The starting design is a 77-residue helical minibinder that rests its second and third helices against the strands and loops of a DUF2190 domain-containing protein from Treponema.

Target sequence: MVYEHKLRSTIKTVPVSAVTVPTGHALDKHGIVFVGDRAGIAFDKISDTEVSVNFDTETDFSTTLFDETALPKVGEKIYVAAADGKLTKTSAGNKLVGFYWGKSGNSVIFSLGM

Starting design: SDELLRLLDDPDNRDLLKQYTWAEDKFNAAVYGPNPSPEKAADYQQMMRAIFQNMKKRHGVTLEQFMVLVREYRARQ

Predicted structure:
Amino acid sequence: MVYEHKLRSTIKTVPVSAVTVPTGHALDKHGIVFVGDRAGIAFDKISDTEVSVNFDTETDFSTTLFDETALPKVGEKIYVAAADGKLTKTSAGNKLVGFYWGKSGNSVIFSLGM
Amino acid sequence: SDELLRLLDDPDNRDLLKQYTWAEDKFNAAVYGPNPSPEKAADYQQMMRAIFQNMKKRHGVTLEQFMVLVREYRARQ
Repeated sequence: MVYEHKLRSTIKTVPVSAVTVPTGHALDKHGIVFVGDRAGIAFDKISDTEVSVNFDTETDFSTTLFDETALPKVGEKIYVAAADGKLTKTSAGNKLVGFYWGKSGNSVIFSLGM
Repeated sequence: SDELLRLLDDPDNRDLLKQYTWAEDKFNAAVYGPNPSPEKAADYQQMMRAIFQNMKKRHGVTLEQFMVLVREYRARQ
């Protein structure tokens, strides 16, 4: 039998040592980061050893950091390019961020996955 | 109320309040400090908003109730 235990917080303090930062991103200024396979948005380092990361999968985020020649269709997976940190439909060699929801002005809209 | 303050017994909520109070201090420094930065103030405000929305979504707290939790958390530190 499997029962709900509690609603878990999706904004967590994590050790800096557990975070992978793609090229073009940072542990501050709302960068895309990874803890293992999980993509998150890093708010800032709150101490020398801890970073605040938002893993919420029900929030739409926006960025100007995308490859305009390689956007997927709405609802499809979107990845962060290892080479430059731009969002791309290309999966090979790149880490999954989540899902694409279209453009808004000069930005793309995406949500986090997993 | 005792029911509201029991939310501080959950370590997930204490972690959120730690992050919120840190961001609030940074926001105040970015607005009222000797080296103001509108860009940093906006970033910290977005962080504070995200944390409040998380608490509101999970527990149904109003902004007034959330600020009671913030004040109590600070008092316990």

On the binder's second helix, Gln19 hydrogen-bonds to the backbone of target Ile11, Lys18 pairs with target Glu50, and Trp22 lies across target Asp44, Lys45 and Ile46. On the third, Met47 and Ala50 cover target Phe43, while Ile51 joins Leu16 of the second helix against target Ile11. Every structure and every effect on binding described here is computed, not measured.

## Design 1: positions 19, 22, 50 and 51

With tryptophan in place of Gln19, lysine in place of Trp22, isoleucine in place of Ala50 and tyrosine in place of Ile51, predicted binding is far weaker than at the start. No reliable pose emerges to explain it. Losing Gln19's hydrogen bonds and Trp22's ring may hurt, as may crowding around target Ile11 and Phe43. The starting design remains the running best.

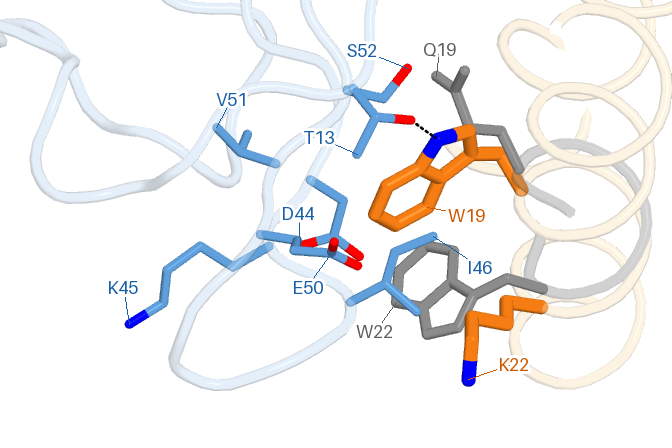
Tryptophan in place of Gln19 and lysine in place of Trp22, with old side chains gray, new ones orange, and target residues including Thr13, Ile46 and Ser52 blue. The close-ups each come from a single predicted structure, whose polar contacts are dashed; the text goes by what most predictions agree on, which may be fewer bonds.

## Design 2: positions 22, 24, 40 and 54

The outcome of tyrosine in place of Trp22, glutamine in place of Glu24, aspartate in place of Lys40 and leucine in place of Asn54 is a predicted gain in binding. Tyr22 keeps a ring against target Asp44 and Ile46, adds a hydrogen bond to that aspartate, and moves its backbone bond from target Ile46 to Lys45. Leu54 trades a hydrogen bond with target Thr10 for hydrophobic contact with target Ile11. Asp40 only grazes target Lys29, though it may relieve repulsion between lysines, and Gln24 makes no lasting contact. All four changes carry forward, with no way to divide the credit.

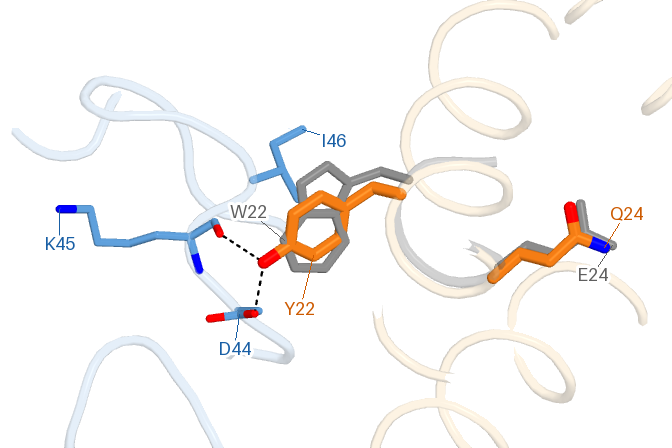
Tyrosine in place of Trp22 and glutamine in place of Glu24, shown with target Asp44, Lys45 and Ile46.

## Design 3: positions 19, 46, 54 and 59

With proline in place of Gln19, methionine in place of Gln46, asparagine in place of Leu54 and asparagine in place of His59, modelled affinity sinks far below the running best. Pro19 touches target Ile46 but gives up the hydrogen bonds to target Ile11 and Ser52. Proline also disrupts helices, making it the likeliest culprit. Met46 stays against target His30, Asn54 bonds to target Ser9 and Thr10, and Asn59 finds no steady partner.

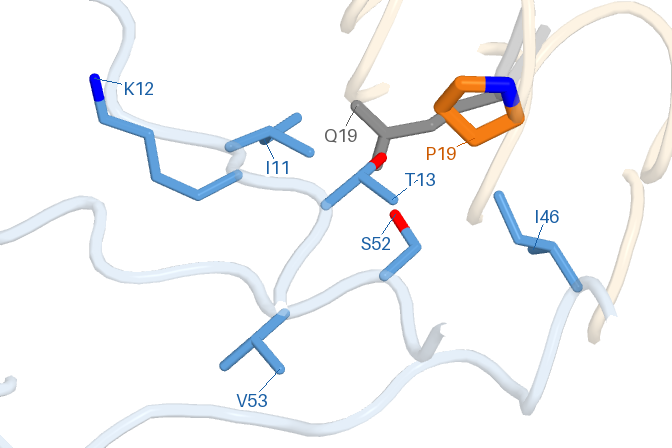
Proline in place of Gln19, with target Ile11, Thr13, Ile46 and Ser52.

## Design 4: positions 43, 47, 51 and 54

Here come alanine in place of Asp43, phenylalanine in place of Met47, leucine in place of Ile51 and glutamate in place of Leu54. Predicted affinity: much worse. Ala43 mostly loses target His30, while Phe47 still covers target Phe43. Leu51 keeps target Ile11, but Glu54 leaves it to bond with target Ser9 and Thr10, and binder Leu16 loses it too. Thinner hydrophobic cover there plausibly contributes.

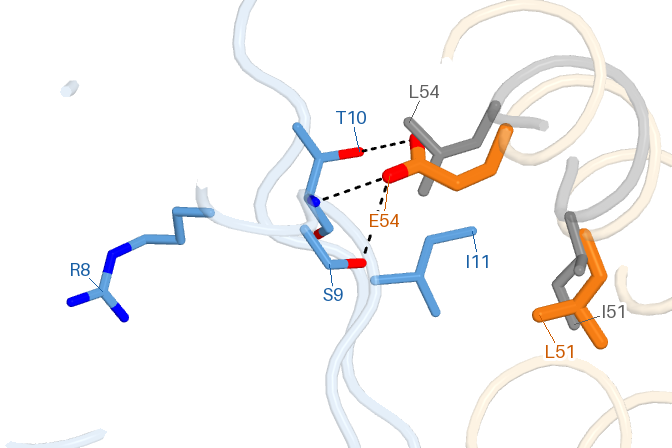
Glutamate in place of Leu54 and leucine in place of Ile51, with target Arg8 through Ile11.

## Design 5: positions 18, 46 and 50

With alanine in place of Lys18, arginine in place of Gln46 and asparagine in place of Ala50, the computed bond with the target is far weaker than in the running best. The binder cannot be placed with confidence, so any reason is tentative. Alanine cannot keep Lys18's salt bridge to target Glu50, and Asn50 would bring a polar amide near target Ile11 and Phe43.

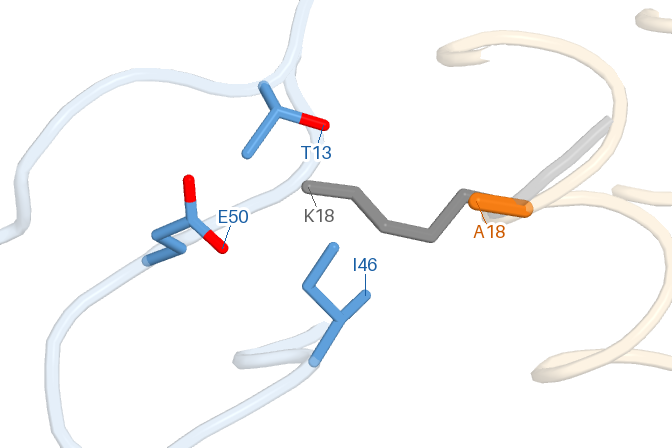
Alanine in place of Lys18, laid onto the earlier design's pose, with target Thr13, Ile46 and Glu50.

## Design 6: positions 19, 22, 46 and 58

Isoleucine in place of Gln19, phenylalanine in place of Tyr22, asparagine in place of Gln46 and glutamine in place of Arg58 bring a large predicted loss of binding. Ile19 and Phe22 still touch the target, but their side chains cannot make the old hydrogen bonds. Asn46 falls short of target His30, and Gln58 loses the bond to target Leu7's backbone. Nonpolar contact alone seems a poor substitute for these polar links.

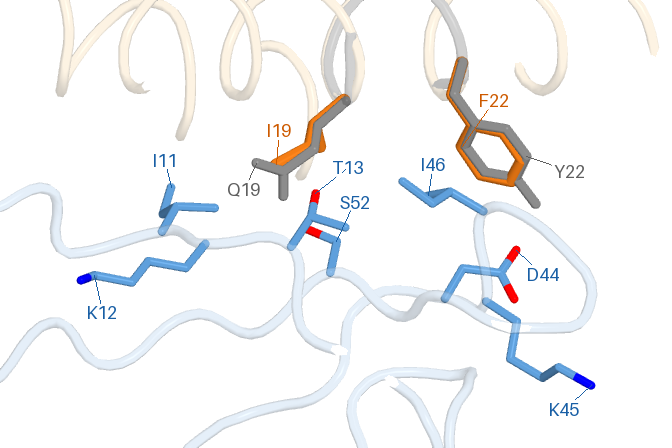
Isoleucine in place of Gln19 and phenylalanine in place of Tyr22, with target Ile11, Asp44, Ile46 and Ser52.

## Design 7: positions 18 and 22

With tyrosine in place of Lys18 and tryptophan in place of Tyr22, affinity is expected to stay about level with the running best. Tyr18 replaces the salt bridge to target Glu50 with a hydrogen bond and leans on target Thr13 and Ile46. Trp22 again bonds to target Ile46's backbone. Both positions appear to accept an aromatic hydrogen-bond donor, though the effects could offset each other. Neither change is kept.

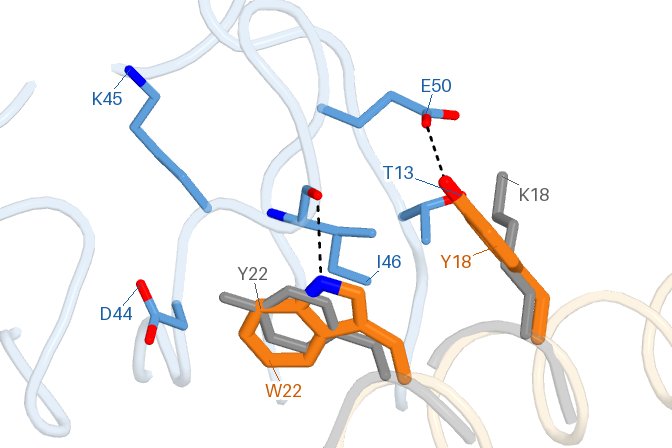
Tryptophan in place of Tyr22 and tyrosine in place of Lys18, with target Thr13, Asp44, Ile46 and Glu50.

## Design 8: positions 16, 22, 46 and 58

This design has alanine in place of Leu16, arginine in place of Tyr22, and histidine in place of both Gln46 and Arg58. Modelled affinity worsens sharply. There is no trustworthy pose to inspect, but the changes remove a leucine from target Ile11 and a ring from target Asp44 and Ile46, probably weakening separate parts of the interface at once.

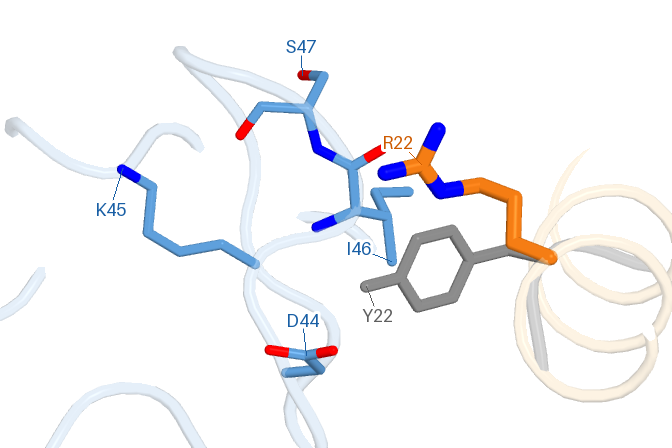
Arginine in place of Tyr22, laid onto the earlier design's pose, with target Asp44 through Ser47.

## Design 9: positions 18 and 54

With glutamate in place of Lys18 and phenylalanine in place of Leu54, predicted binding is weaker than in the running best. Glu18 loses the salt bridge to target Glu50, whose negative charge it now shares. Phe54 lies on target Ser9 and Thr10 instead of Ile11, and binder Gln19 loses its bond to the target backbone. Either the reversed charge or the bulkier ring could be responsible.

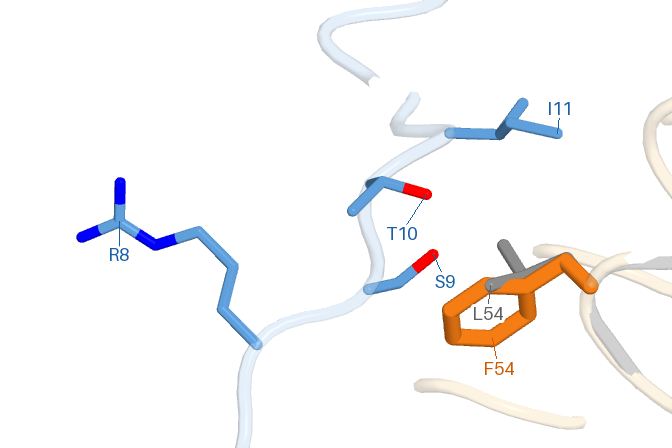
Phenylalanine in place of Leu54, with target Arg8 through Ile11.

## Design 10: positions 13 and 53

The outcome of aspartate in place of Asn13 and lysine in place of Gln53 is a computed gain in binding. Neither position holds a steady contact before or after, so direct contacts do not explain it. Elsewhere, binder Asp40 now forms a salt bridge with target Lys29, perhaps reflecting a small shift in fit. Both changes join those of design 2 in the running best.

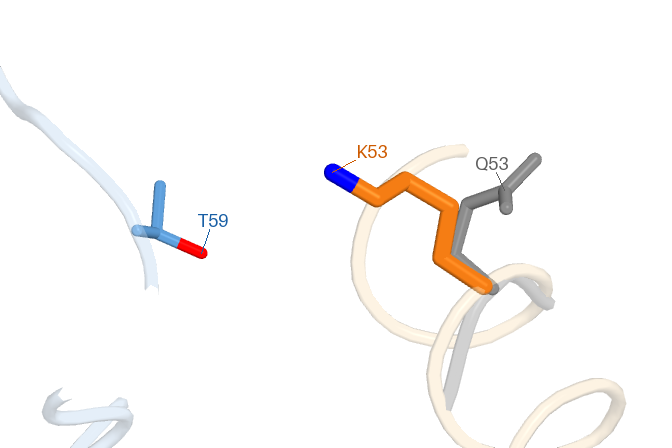
Lysine in place of Gln53, shown with target Thr59.

## Design 11: positions 2 and 46

With proline in place of Asp2 and methionine in place of Gln46, predicted affinity stays roughly level. Position 2 remains off the interface. Met46 rests on target His30, which glutamine only brushed, while binder Asp43 loses its backbone bond to that histidine. Methionine seems tolerated here, which argues against blaming it for design 3. Neither change carries forward.

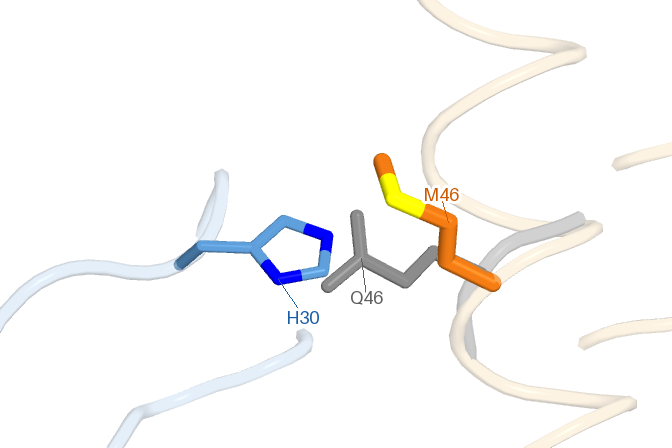
Methionine in place of Gln46, with target His30.

## Design 12: positions 51 and 54

Next are leucine in place of Ile51 and isoleucine in place of Leu54. Computed affinity: worse. Both still meet target Ile11, but binder positions 54 and 12 lose contact with target Ser9. Leucine and isoleucine are the same size and differ in where they branch, so this patch appears sensitive to shape as well as hydrophobicity.

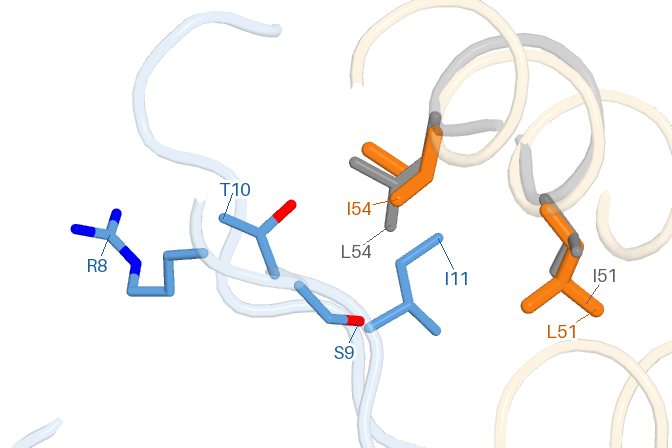
Isoleucine in place of Leu54 and leucine in place of Ile51, with target Arg8 through Ile11.

## Design 13: positions 44, 46 and 50

With tryptophan in place of Tyr44, arginine in place of Gln46 and asparagine in place of Ala50, modelled binding is far weaker than in the running best. Trp44 stays against target Asp44 but lacks tyrosine's hydrogen bond to it. Arg46 only skims target His30, and Asn50 sets a polar group against target Phe43, where shedding water may be costly. Design 5 shares those last two changes, casting suspicion on the pair without separating them.

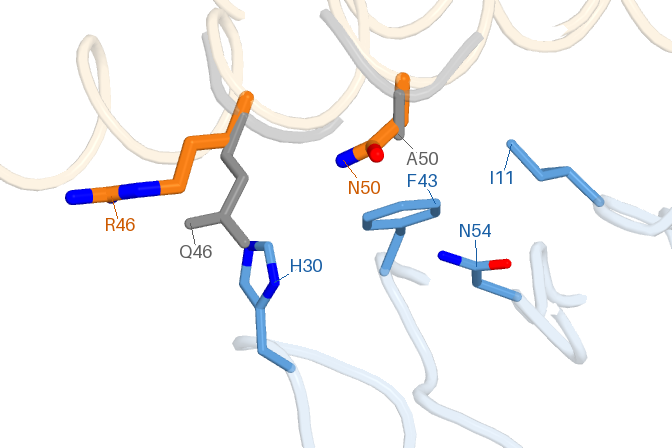
Asparagine in place of Ala50 and arginine in place of Gln46, with target Ile11, His30 and Phe43.

## Design 14: positions 43, 47 and 51

Histidine in place of Asp43, serine in place of Met47 and leucine in place of Ile51 produce a predicted loss of binding. His43 keeps the backbone bond to target His30 but shifts its packing to target Lys29. Ser47 bonds to target His30 and still touches target Phe43, with much less nonpolar surface to offer. Leu51 holds target Ile11 while binder Leu16 loses it, as in design 4. Poorer hydrophobic packing is a reasonable guess.

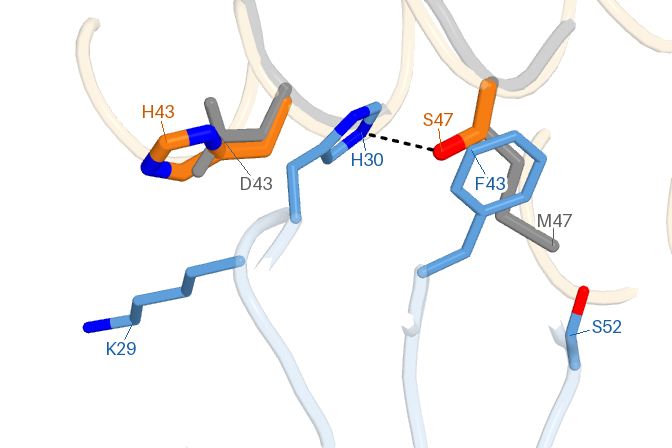
Histidine in place of Asp43 and serine in place of Met47, with target Lys29, His30 and Phe43.

## Design 15: positions 10 and 16

With glutamate in place of Asp10 and valine in place of Leu16, affinity is expected to fall below the running best. Glu10 keeps the charge but loses the salt bridge to target Lys6, and the shorter Val16 hardly reaches target Ile11. Both changes look conservative, which suggests that side-chain length matters for at least one of them.

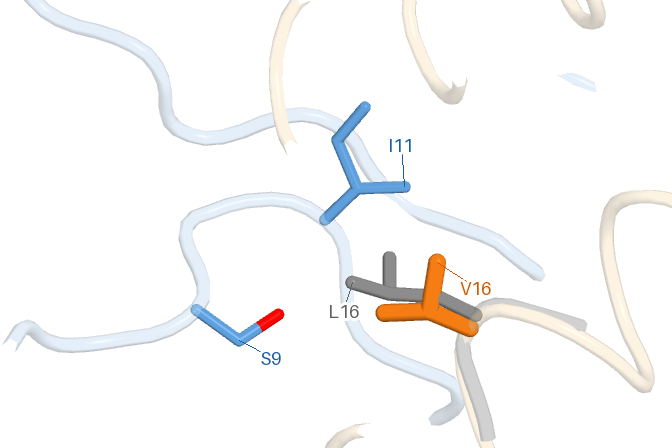
Valine in place of Leu16, with target Ser9 and Ile11.

## Design 16: positions 18, 37, 54 and 72

This design puts arginine in place of Lys18, aspartate in place of Ser37, asparagine in place of Leu54 and arginine in place of Glu72. Predicted affinity: about the same. Arg18 keeps the salt bridge to target Glu50 and adds a hydrogen bond to target Thr13. Asn54 exchanges packing against target Ser9 and Ile11 for a bond to target Thr10, while Asp37 and Arg72 stay off the interface. A gain at 18 may cancel a loss at 54, or both may matter little. Design 10 remains the running best.

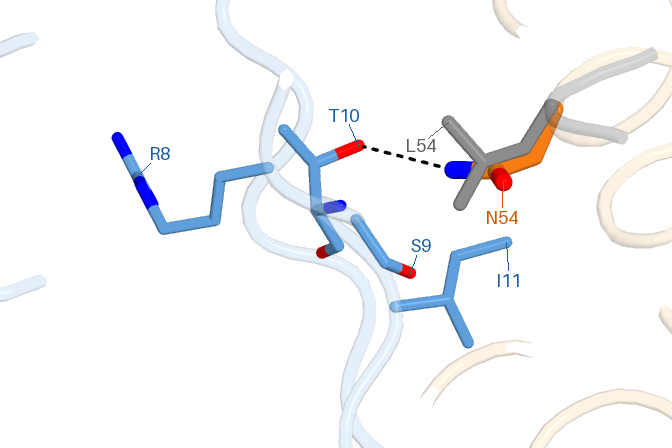
Asparagine in place of Leu54, with target Arg8 through Ile11.

## Design 17: positions 12, 43, 47 and 53

With tyrosine in place of Asp12, proline in place of Asp43, phenylalanine in place of Met47 and serine in place of Lys53, computed binding is far weaker. Tyr12 loses target Lys6 and Ser9, Pro43 scarcely meets target His30, and position 53 still has no partner. Phe47 spans target Phe43 and Ser52, but binder Gln19 loses its bond to target Ile11 and binder Ile51 its packing there. A proline within the helix and a larger ring nearby may disturb how the binder sits.

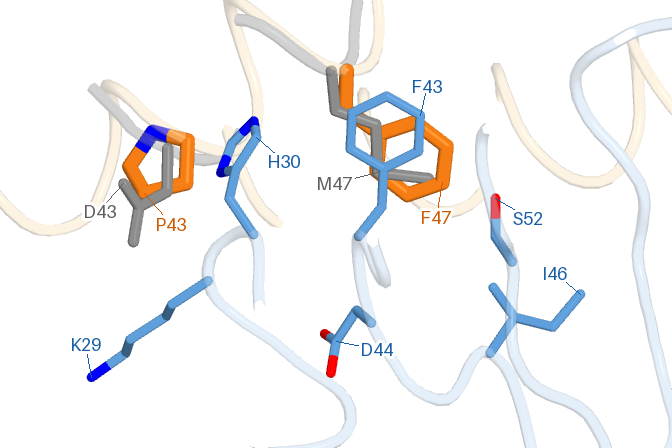
Phenylalanine in place of Met47 and proline in place of Asp43, with target His30, Phe43 and Ser52.

## Design 18: positions 6, 18 and 59

The outcome of alanine in place of Arg6, arginine in place of Lys18 and asparagine in place of His59 is a predicted gain in binding. Arg18 again links target Glu50 and Thr13, a job suited to arginine's broad array of hydrogen-bond donors. Asn59 gains a hydrogen bond to target Lys6, and binder Asp13 takes over from Asp12 in pairing with that lysine. Position 6 of the binder stays out of contact. Arg18 and Asn59 each appeared earlier in designs that did not improve, so any benefit seems to depend on context. All three changes carry forward.

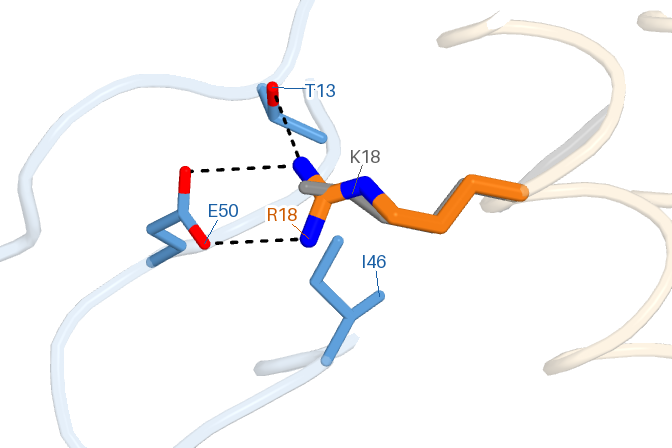
Arginine in place of Lys18, with target Thr13, Ile46 and Glu50.

## Design 19: positions 15, 43, 50 and 58

With histidine in place of Asp15, tyrosine in place of Asp43, isoleucine in place of Ala50 and histidine in place of Arg58, modelled affinity drops far below the running best. The pose is too uncertain to read. Asp15's bond to target Thr13 and Arg58's reach along target Lys6, Leu7 and Ser9 are both at risk, and Ile50 may crowd target Phe43. None of the changes is kept.

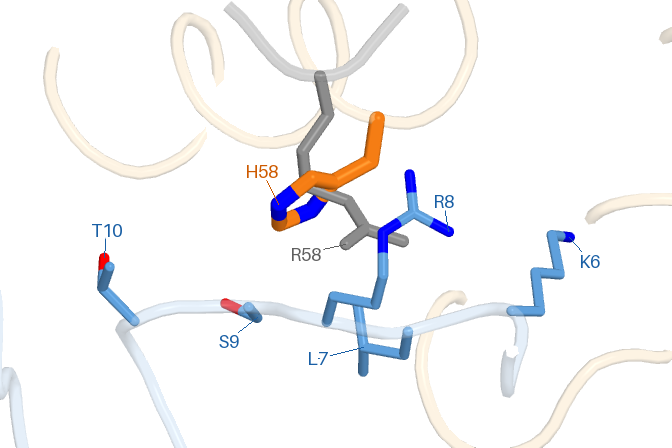
Histidine in place of Arg58, with target Lys6 through Thr10.

## What this target wants

The best design overall is design 18, with a confidently modelled interface and predicted binding far better than at the start. It carries Tyr22, Gln24, Asp40 and Leu54 from design 2, Asp13 and Lys53 from design 10, and its own Ala6, Arg18 and Asn59.

Final design: SDELLALLDDPDDRDLLRQYTYAQDKFNAAVYGPNPSPEDAADYQQMMRAIFKLMKKRNGVTLEQFMVLVREYRARQ

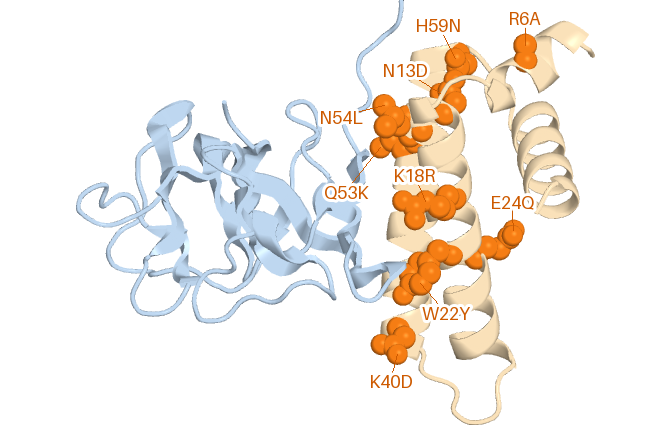
The whole final complex, with the target pale blue, the binder pale orange, and side chains that differ from the start as orange spheres.

The predictions favor a closely fitted hydrophobic center: binder Leu16, Ile51 and Leu54 around target Ile11, and a flexible Met47 and small Ala50 from the binder against target Phe43. Position 54 has some latitude, since one design with asparagine there holds level.

Beside that center, they favor hydrogen bonds to the target's strands. That means glutamine at 19 for target Ile11's backbone and target Ser52, and an aromatic donor at 22, tyrosine or tryptophan, over target Asp44 and Ile46. Binder Tyr44 also bonds to target Asp44. Position 18 suits a long donor that reaches target Glu50, arginine in the best design. At the edges, binder Asp10, Asp13 and Asn59 meet target Lys6, binder Asp40 pairs with target Lys29, binder Asp43 rests on target His30, and binder Arg58 holds target Leu7's backbone.

The predictions disfavor proline within the contacting helices, a positive charge at 22, a negative charge at 18, larger residues at 50, replacing Gln19, and even modest reshaping of the side chains around target Ile11. Because every design combines changes, these preferences are patterns across designs rather than isolated effects.